# Side-chain requirements of a minibinder for an invasion associated locus B family protein

The target was an invasion associated locus B family protein from an Alphaproteobacteria bacterium: MIKPLIPIAFLLSLTPMAVAQEAPRLIGTFERWTAYSYAEKGVPACYAAAKPATSRGAPDKRGEIFLLVTHRPNQKTFDVVSFVAGYAFKKGEAAELTIGKDKFKLFTEAERAWAPDDKTDRAIAQAMVKAGEMVLRGTPAKGQAVIDTFSLKGFTRAYDAISKACKVKRS

The starting design was a 76-residue minibinder: MKSILEQIEELIKAAQGNLDDEPFREKFRELLKEARDSGTLTDEEKEVYFAGVYFLGSNEFKSIKEARKKYRERKQ

Co-folded model of the target and the binder:
Amino acid sequence: MIKPLIPIAFLLSLTPMAVAQEAPRLIGTFERWTAYSYAEKGVPACYAAAKPATSRGAPDKRGEIFLLVTHRPNQKTFDVVSFVAGYAFKKGEAAELTIGKDKFKLFTEAERAWAPDDKTDRAIAQAMVKAGEMVLRGTPAKGQAVIDTFSLKGFTRAYDAISKACKVKRS
Amino acid sequence: MKSILEQIEELIKAAQGNLDDEPFREKFRELLKEARDSGTLTDEEKEVYFAGVYFLGSNEFKSIKEARKKYRERKQ
């Protein structure tokens, strides 16, 4: 008498949330810009990052300095521009981002600067696609103005990469 | 004798995708600071270091909505 054993199907039913969560992965390096993605609750989040090419007026002890453009579809935020200054801004002082002929004011809090709304984020990203460099002027809590110049070489390709990875229609 | 970067990888795995957890983010910041202060990162290790630094910067977006709300309220 032959009795076949029913095979136990080991469907590792890891919860989609636990399995789908991923640490940042490099999508690509595009000259001065680097593109990444990670996952939050199974949904991609994507960002492009660069450090300044040159700086002037920098404080003696400065933390890490970079600017990000971030898509977080799970949060319904797109094109979010953020600057990490590596110094504390003077309270009440906006930072100013100059891209070609356009000037954008960024509000500041502690060591960070952001655009005041989503419309400004989009306008900044659109200006960045069209330019070769941008200049960020900030006022530290102590000391003189700090001027950071970013190269935009490779930004359009990094921005296309993060927009594709996060399934965002560029406009 | 685990490298700082191996510790970062283990921390990310242990979080199991819960990257918004403040104790995780605090530990992650500490490890990145230790890596920076070491002064001995290879080019490959610097790539992992900056990926981590940029990730922390990008993941701060949960506070951006609050920061914009406060800013708009001040500018009324």

At the outset, binder helix 3 lay across the target's aromatic strand residues Y36, Y38, Y47 and F66. Helix 1 touched target A23, helix 2 met the target loop from R62 to E64, and helix 4 reached target F107, W114 and the stretch leading to D121. All structures and binding outcomes came from computed models of the interface, not from measurement. Each design was built on, and compared with, the best one so far, termed the template.

## Helix 3 and the aromatic strands

With S58->V/K62->A, predicted binding came out stronger than for the starting design. Binder S58 had rested on target Y47, whereas valine also reached Y38 and L68 and formed a backbone hydrogen bond to R72. Binder K62 had only grazed the target, while the A62 backbone bonded to target Q75. A branched nonpolar side chain plausibly suited this hydrophobic patch better than serine, although neither replacement was tested alone. The design became the template.

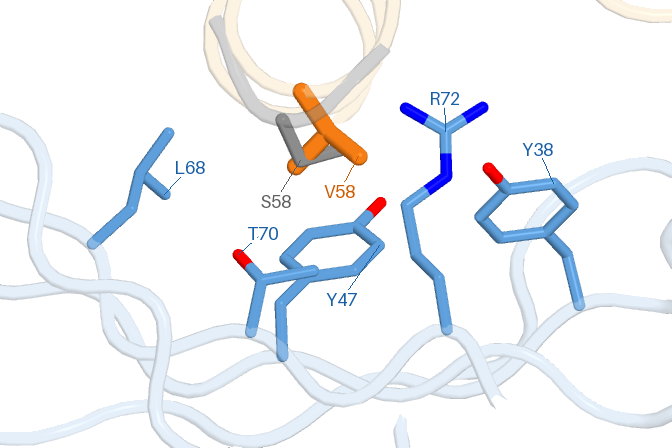
S58->V beside target Y38, Y47, L68 and R72, with the old side chain gray, the new one orange and target residues blue. Here and below, any dashes link polar atoms that lie close in one sampled model; the text goes by what most predictions agree on, which may be fewer bonds.

Under K13->R/Y54->Q/N59->R, computed affinity went down. Binder Q54 hydrogen-bonded to target Y47 but lacked the tyrosine's contact with Y36. Binder R59 traded the asparagine's hydrogen bonds for a salt bridge to target E40, at the price of lying near the positive target R72. Binder R13 made only marginal contact, and the pose shifted. Lost aromatic packing and charge repulsion may both have contributed.

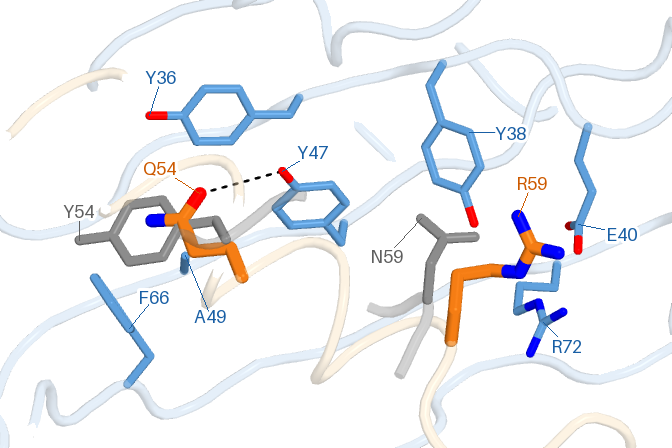
Y54->Q/N59->R among target Y36, E40, Y47, F66 and R72.

The prediction for L19->F/G57->L was a loss of binding. Binder F19 found target E22, Y38 and E40, where leucine had held no stable contact. Binder L57 met target F66 and V84 but gave up the glycine's backbone bond to R112. Binder Y49, V53 and V58 also lost packing, suggesting that the added bulk disturbed its neighbours.

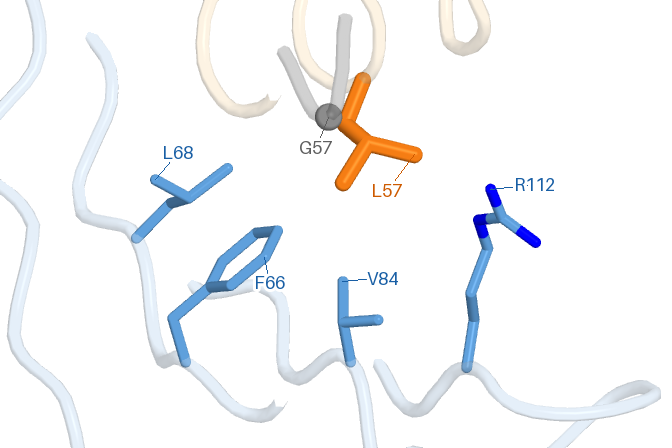
G57->L beside target F66, L68, V84 and R112.

## The central helix and its flanks

If E9->L/V48->E was made, binding was expected to be comparable, and the template was retained. Binder L9 gained a contact with target A23, evidently to little effect, while position 48 stayed out of the interface with either side chain.

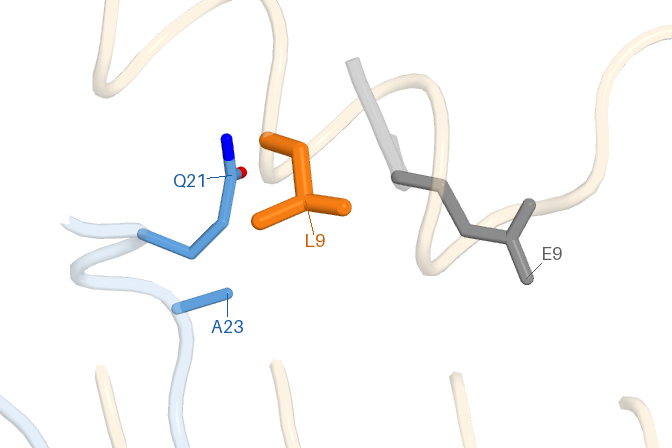
E9->L near target Q21 and A23, with the old binder laid onto the new pose.

For the Y49->A/K65->L variant, predicted affinity fell sharply. Binder Y49 had packed against and hydrogen-bonded to target E64, whereas binder K65 had merely brushed target Q75 and T77. The variant could not be placed reliably, so its contacts were unknown. Removal of the tyrosine seemed the likelier cause.

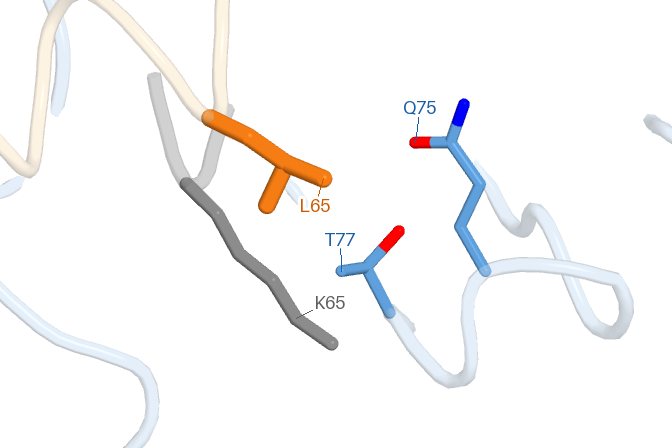
K65->L near target Q75 and T77.

Modelled affinity for K13->E/F55->R/E60->D was classed as compromised. Binder R55 still lay against target P24 and Y38, binder D60 added a salt bridge to target R112, and position 13 remained unengaged. However, binder V58 and N59 lost contacts. A charge on the aromatic patch may have outweighed the new ion pair.

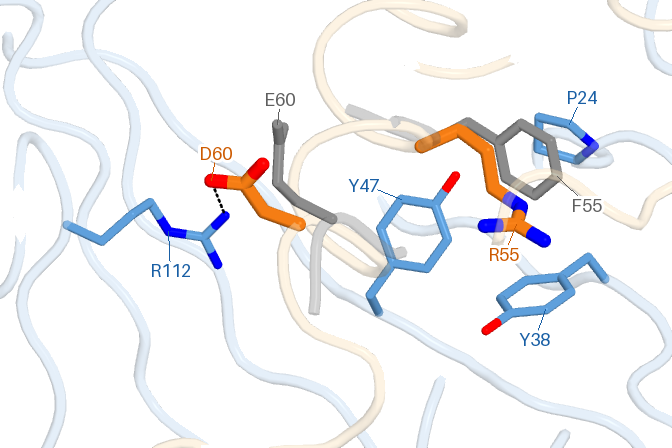
F55->R/E60->D with target P24, Y38, Y47 and R112.

With R68->V/R74->I, computed binding came out far weaker than for the template. Binder R68 had bonded to the target backbone from A115 to D117 and paired with D121, while binder R74 had engaged the target's T108 backbone and E109. No trustworthy pose emerged for the variant. Aliphatic side chains can supply neither hydrogen bonds nor salt bridges, which probably explained the loss.

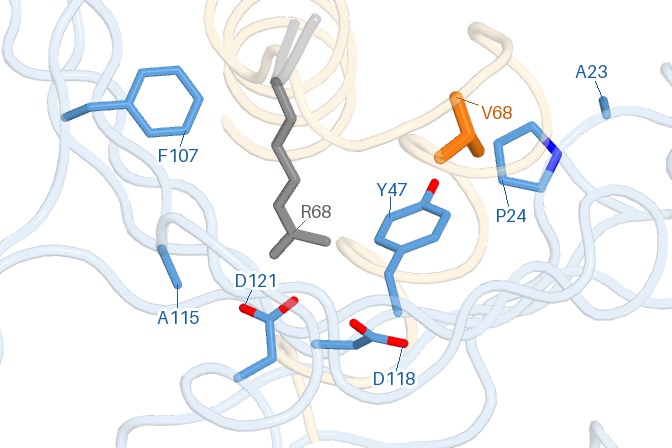
R68->V with target F107, A115, D118 and D121, the variant laid onto the earlier design's pose.

Under Q16->P/Y71->G, predicted affinity went up. Binder position 16 moved from target A20 and Q21 to E22 and A23, and binder G71 all but surrendered the tyrosine's contact with target F107. The pose shifted, bringing binder F61 onto target S82 and binder R72 onto target F107. The gain may have come from this reseating, and both replacements entered the template.

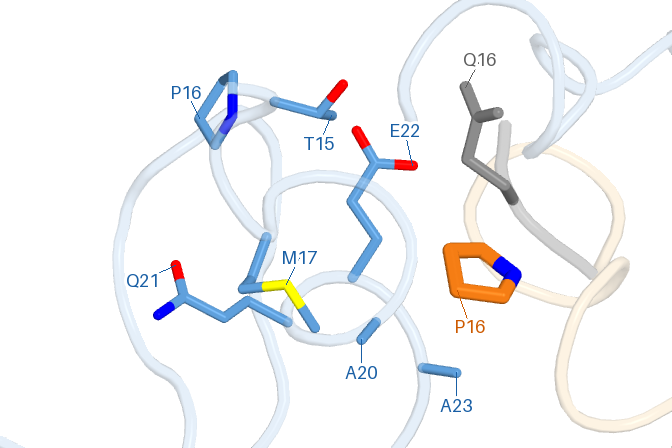
Q16->P beside target A20, Q21, E22 and A23.

The computed binding call for K27->R/E47->K was essentially no change. Binder E47 had only skimmed target L26, and neither K27 nor the new residues held a lasting contact. The pair was not carried forward.

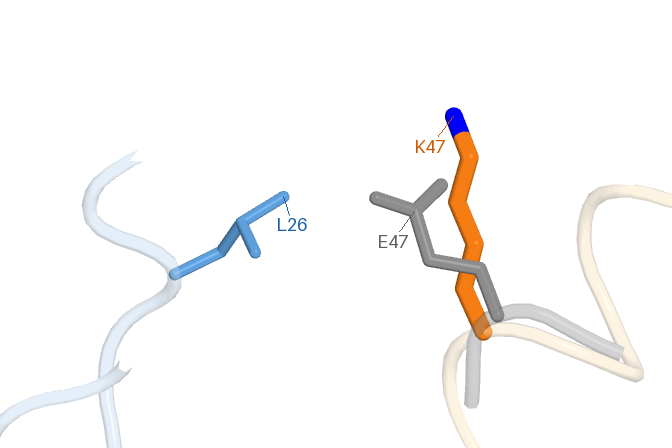
E47->K near target L26.

## The aromatic core and its surroundings

When N18->E/Y54->E was made, binding was predicted to be far poorer. Binder position 18 remained unengaged, while binder E54 kept target A49 and F66 but lost Y36. Binder R36 also lost its bonds to target R62 and E64. The cost of placing a carboxylate against a nonpolar surface was a likely explanation.

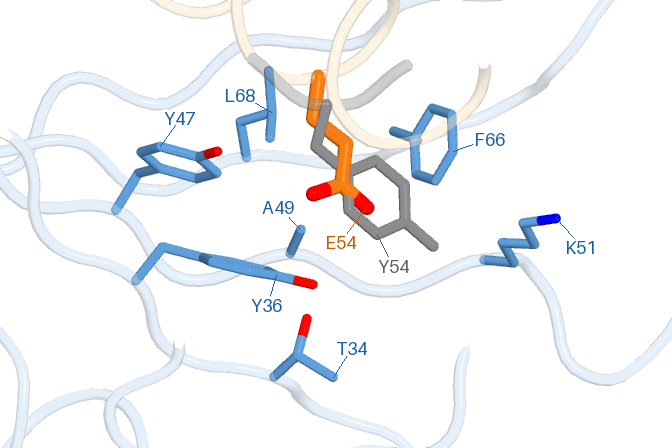
Y54->E among target Y36, A49, K51 and F66.

For the Y54->F/N59->M/K75->F variant, modelled affinity rose relative to the template. Binder F54 preserved the tyrosine's packing and added target K51, while position 59 went from faint contact to none that persisted. Binder F75, unlike the lysine, settled against target G92, E93, A94, F107 and T108. This newly covered surface was a plausible source of the gain, though its share was not isolated. All three replacements were carried forward.

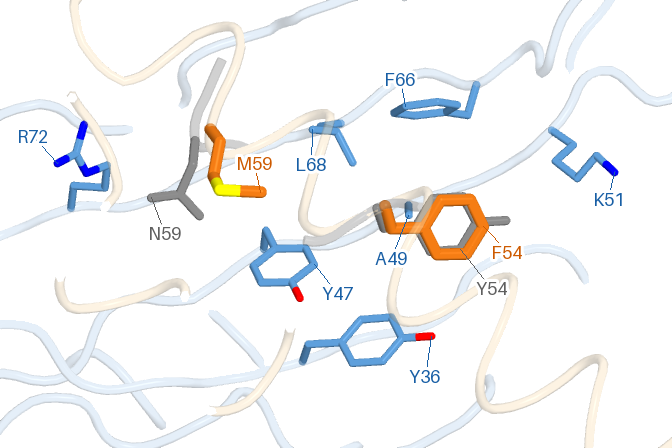
Y54->F/N59->M with target Y36, A49, K51, F66 and R72.

Predicted affinity for F55->K was severely compromised. Binder F55 had nestled among target P24, Y38 and Y47, whereas lysine abandoned them to hydrogen-bond with Q21. Binder helix 1 lost packing, and new contacts from helix 2 did not compensate. As a single replacement, it tied the loss to position 55, where the target apparently favored a hydrophobic ring.

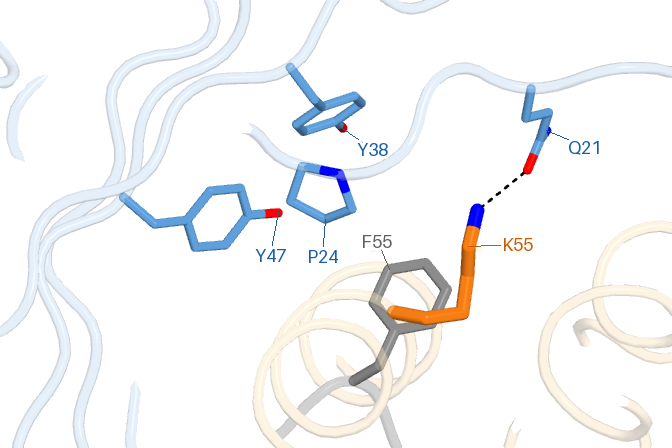
F55->K with target Q21, P24, Y38 and Y47.

With S63->N, modelled binding came out stronger, and the design became the template. Neither side chain at this binder loop position engaged the target, although binder A51 regained contact with target Y36. The contacts did not clearly explain the gain; asparagine may have better suited the turn between helices 3 and 4.

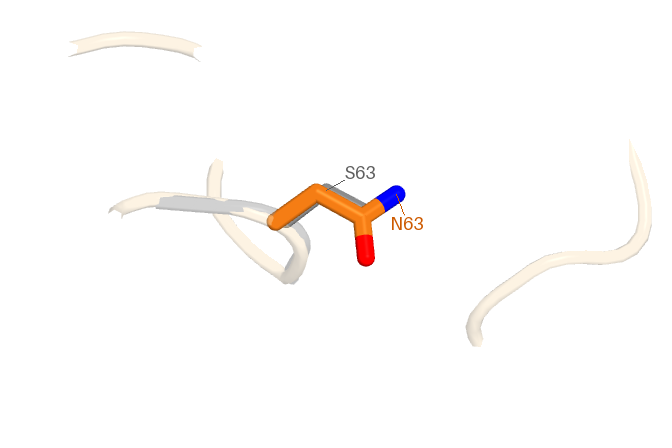
S63->N, with no target residue close enough to be drawn.

Under R36->M/A62->S/A67->G, expected affinity went down. Binder R36 had bonded to the backbone of target R62 and formed a salt bridge with E64, which methionine scarcely reached. Binder S62 and G67 retained their backbone bonds, but glycine lost the alanine's packing on target W114. Loss of the charge, the methyl group or both could have been responsible.

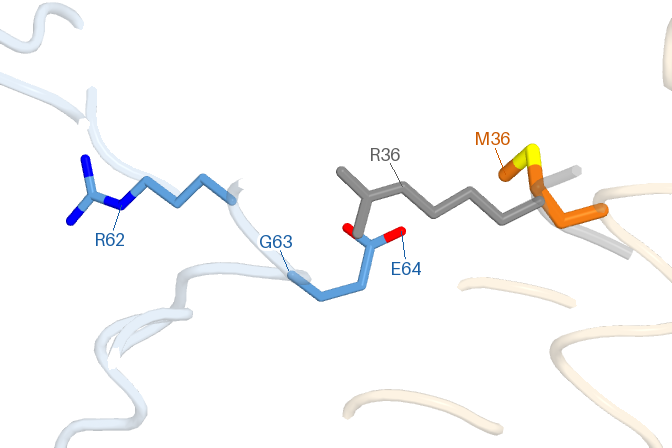
R36->M beside target R62, G63 and E64.

The prediction for V53->L/F55->E was a large loss of binding. Binder L53 kept the valine's partners, target E64 and F66, but binder E55 left target Y38 and Y47 and hardly reached P24. The pose shifted, placing binder R36 near the like-charged target K51. The result was consistent with position 55 tolerating neither sign of charge.

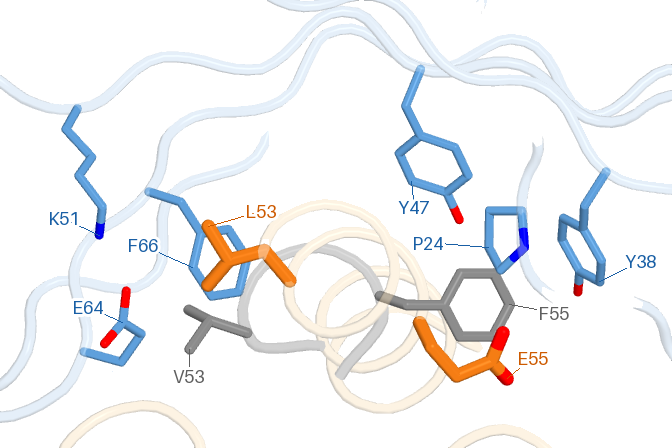
V53->L/F55->E with target P24, Y38, Y47, E64 and F66.

## The interface as a whole

The best design combined Q16->P/Y54->F/S58->V/N59->M/K62->A/S63->N/Y71->G/K75->F. Its interface was modelled with confidence, and it was predicted to bind far better than the starting design.

Its sequence was: MKSILEQIEELIKAAPGNLDDEPFREKFRELLKEARDSGTLTDEEKEVYFAGVFFLGVMEFANIKEARKKGRERFQ

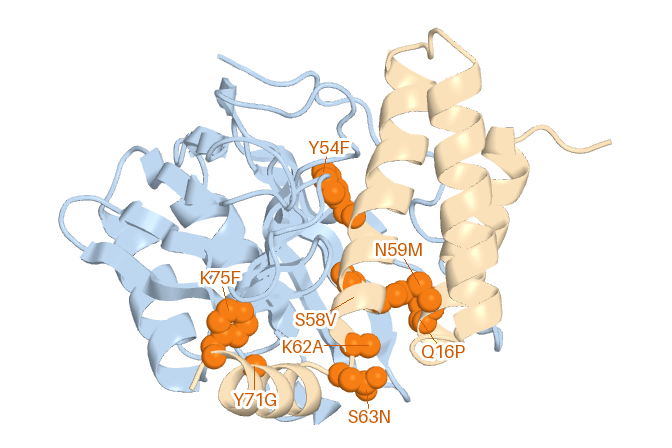
The final complex, with the target pale blue, the binder pale orange and side chains that differ from the start as orange spheres.

The predictions favored a nonpolar face on binder helix 3: an aromatic ring at position 54 against target Y36, A49 and F66, phenylalanine at 55 against target P24, Y38 and Y47, and valine alongside at 58. Around this core, they favored keeping polar partners, namely binder R36 and Y49 for target E64, and binder R68 for target D121. The preferred designs also carried proline at binder position 16, asparagine at 63, and a phenylalanine at 75 that extended the interface around target F107. Only positions 55 and 63 were varied alone, so the other preferences remained inferences from combined replacements.

The predictions argued against charge at binder position 55, glutamine or glutamate at 54, and stripping the polar side chains from 36, 49 or 68, with a more tentative warning against bulk at 57. New salt bridges did not rescue designs that had given up an aromatic ring in the core.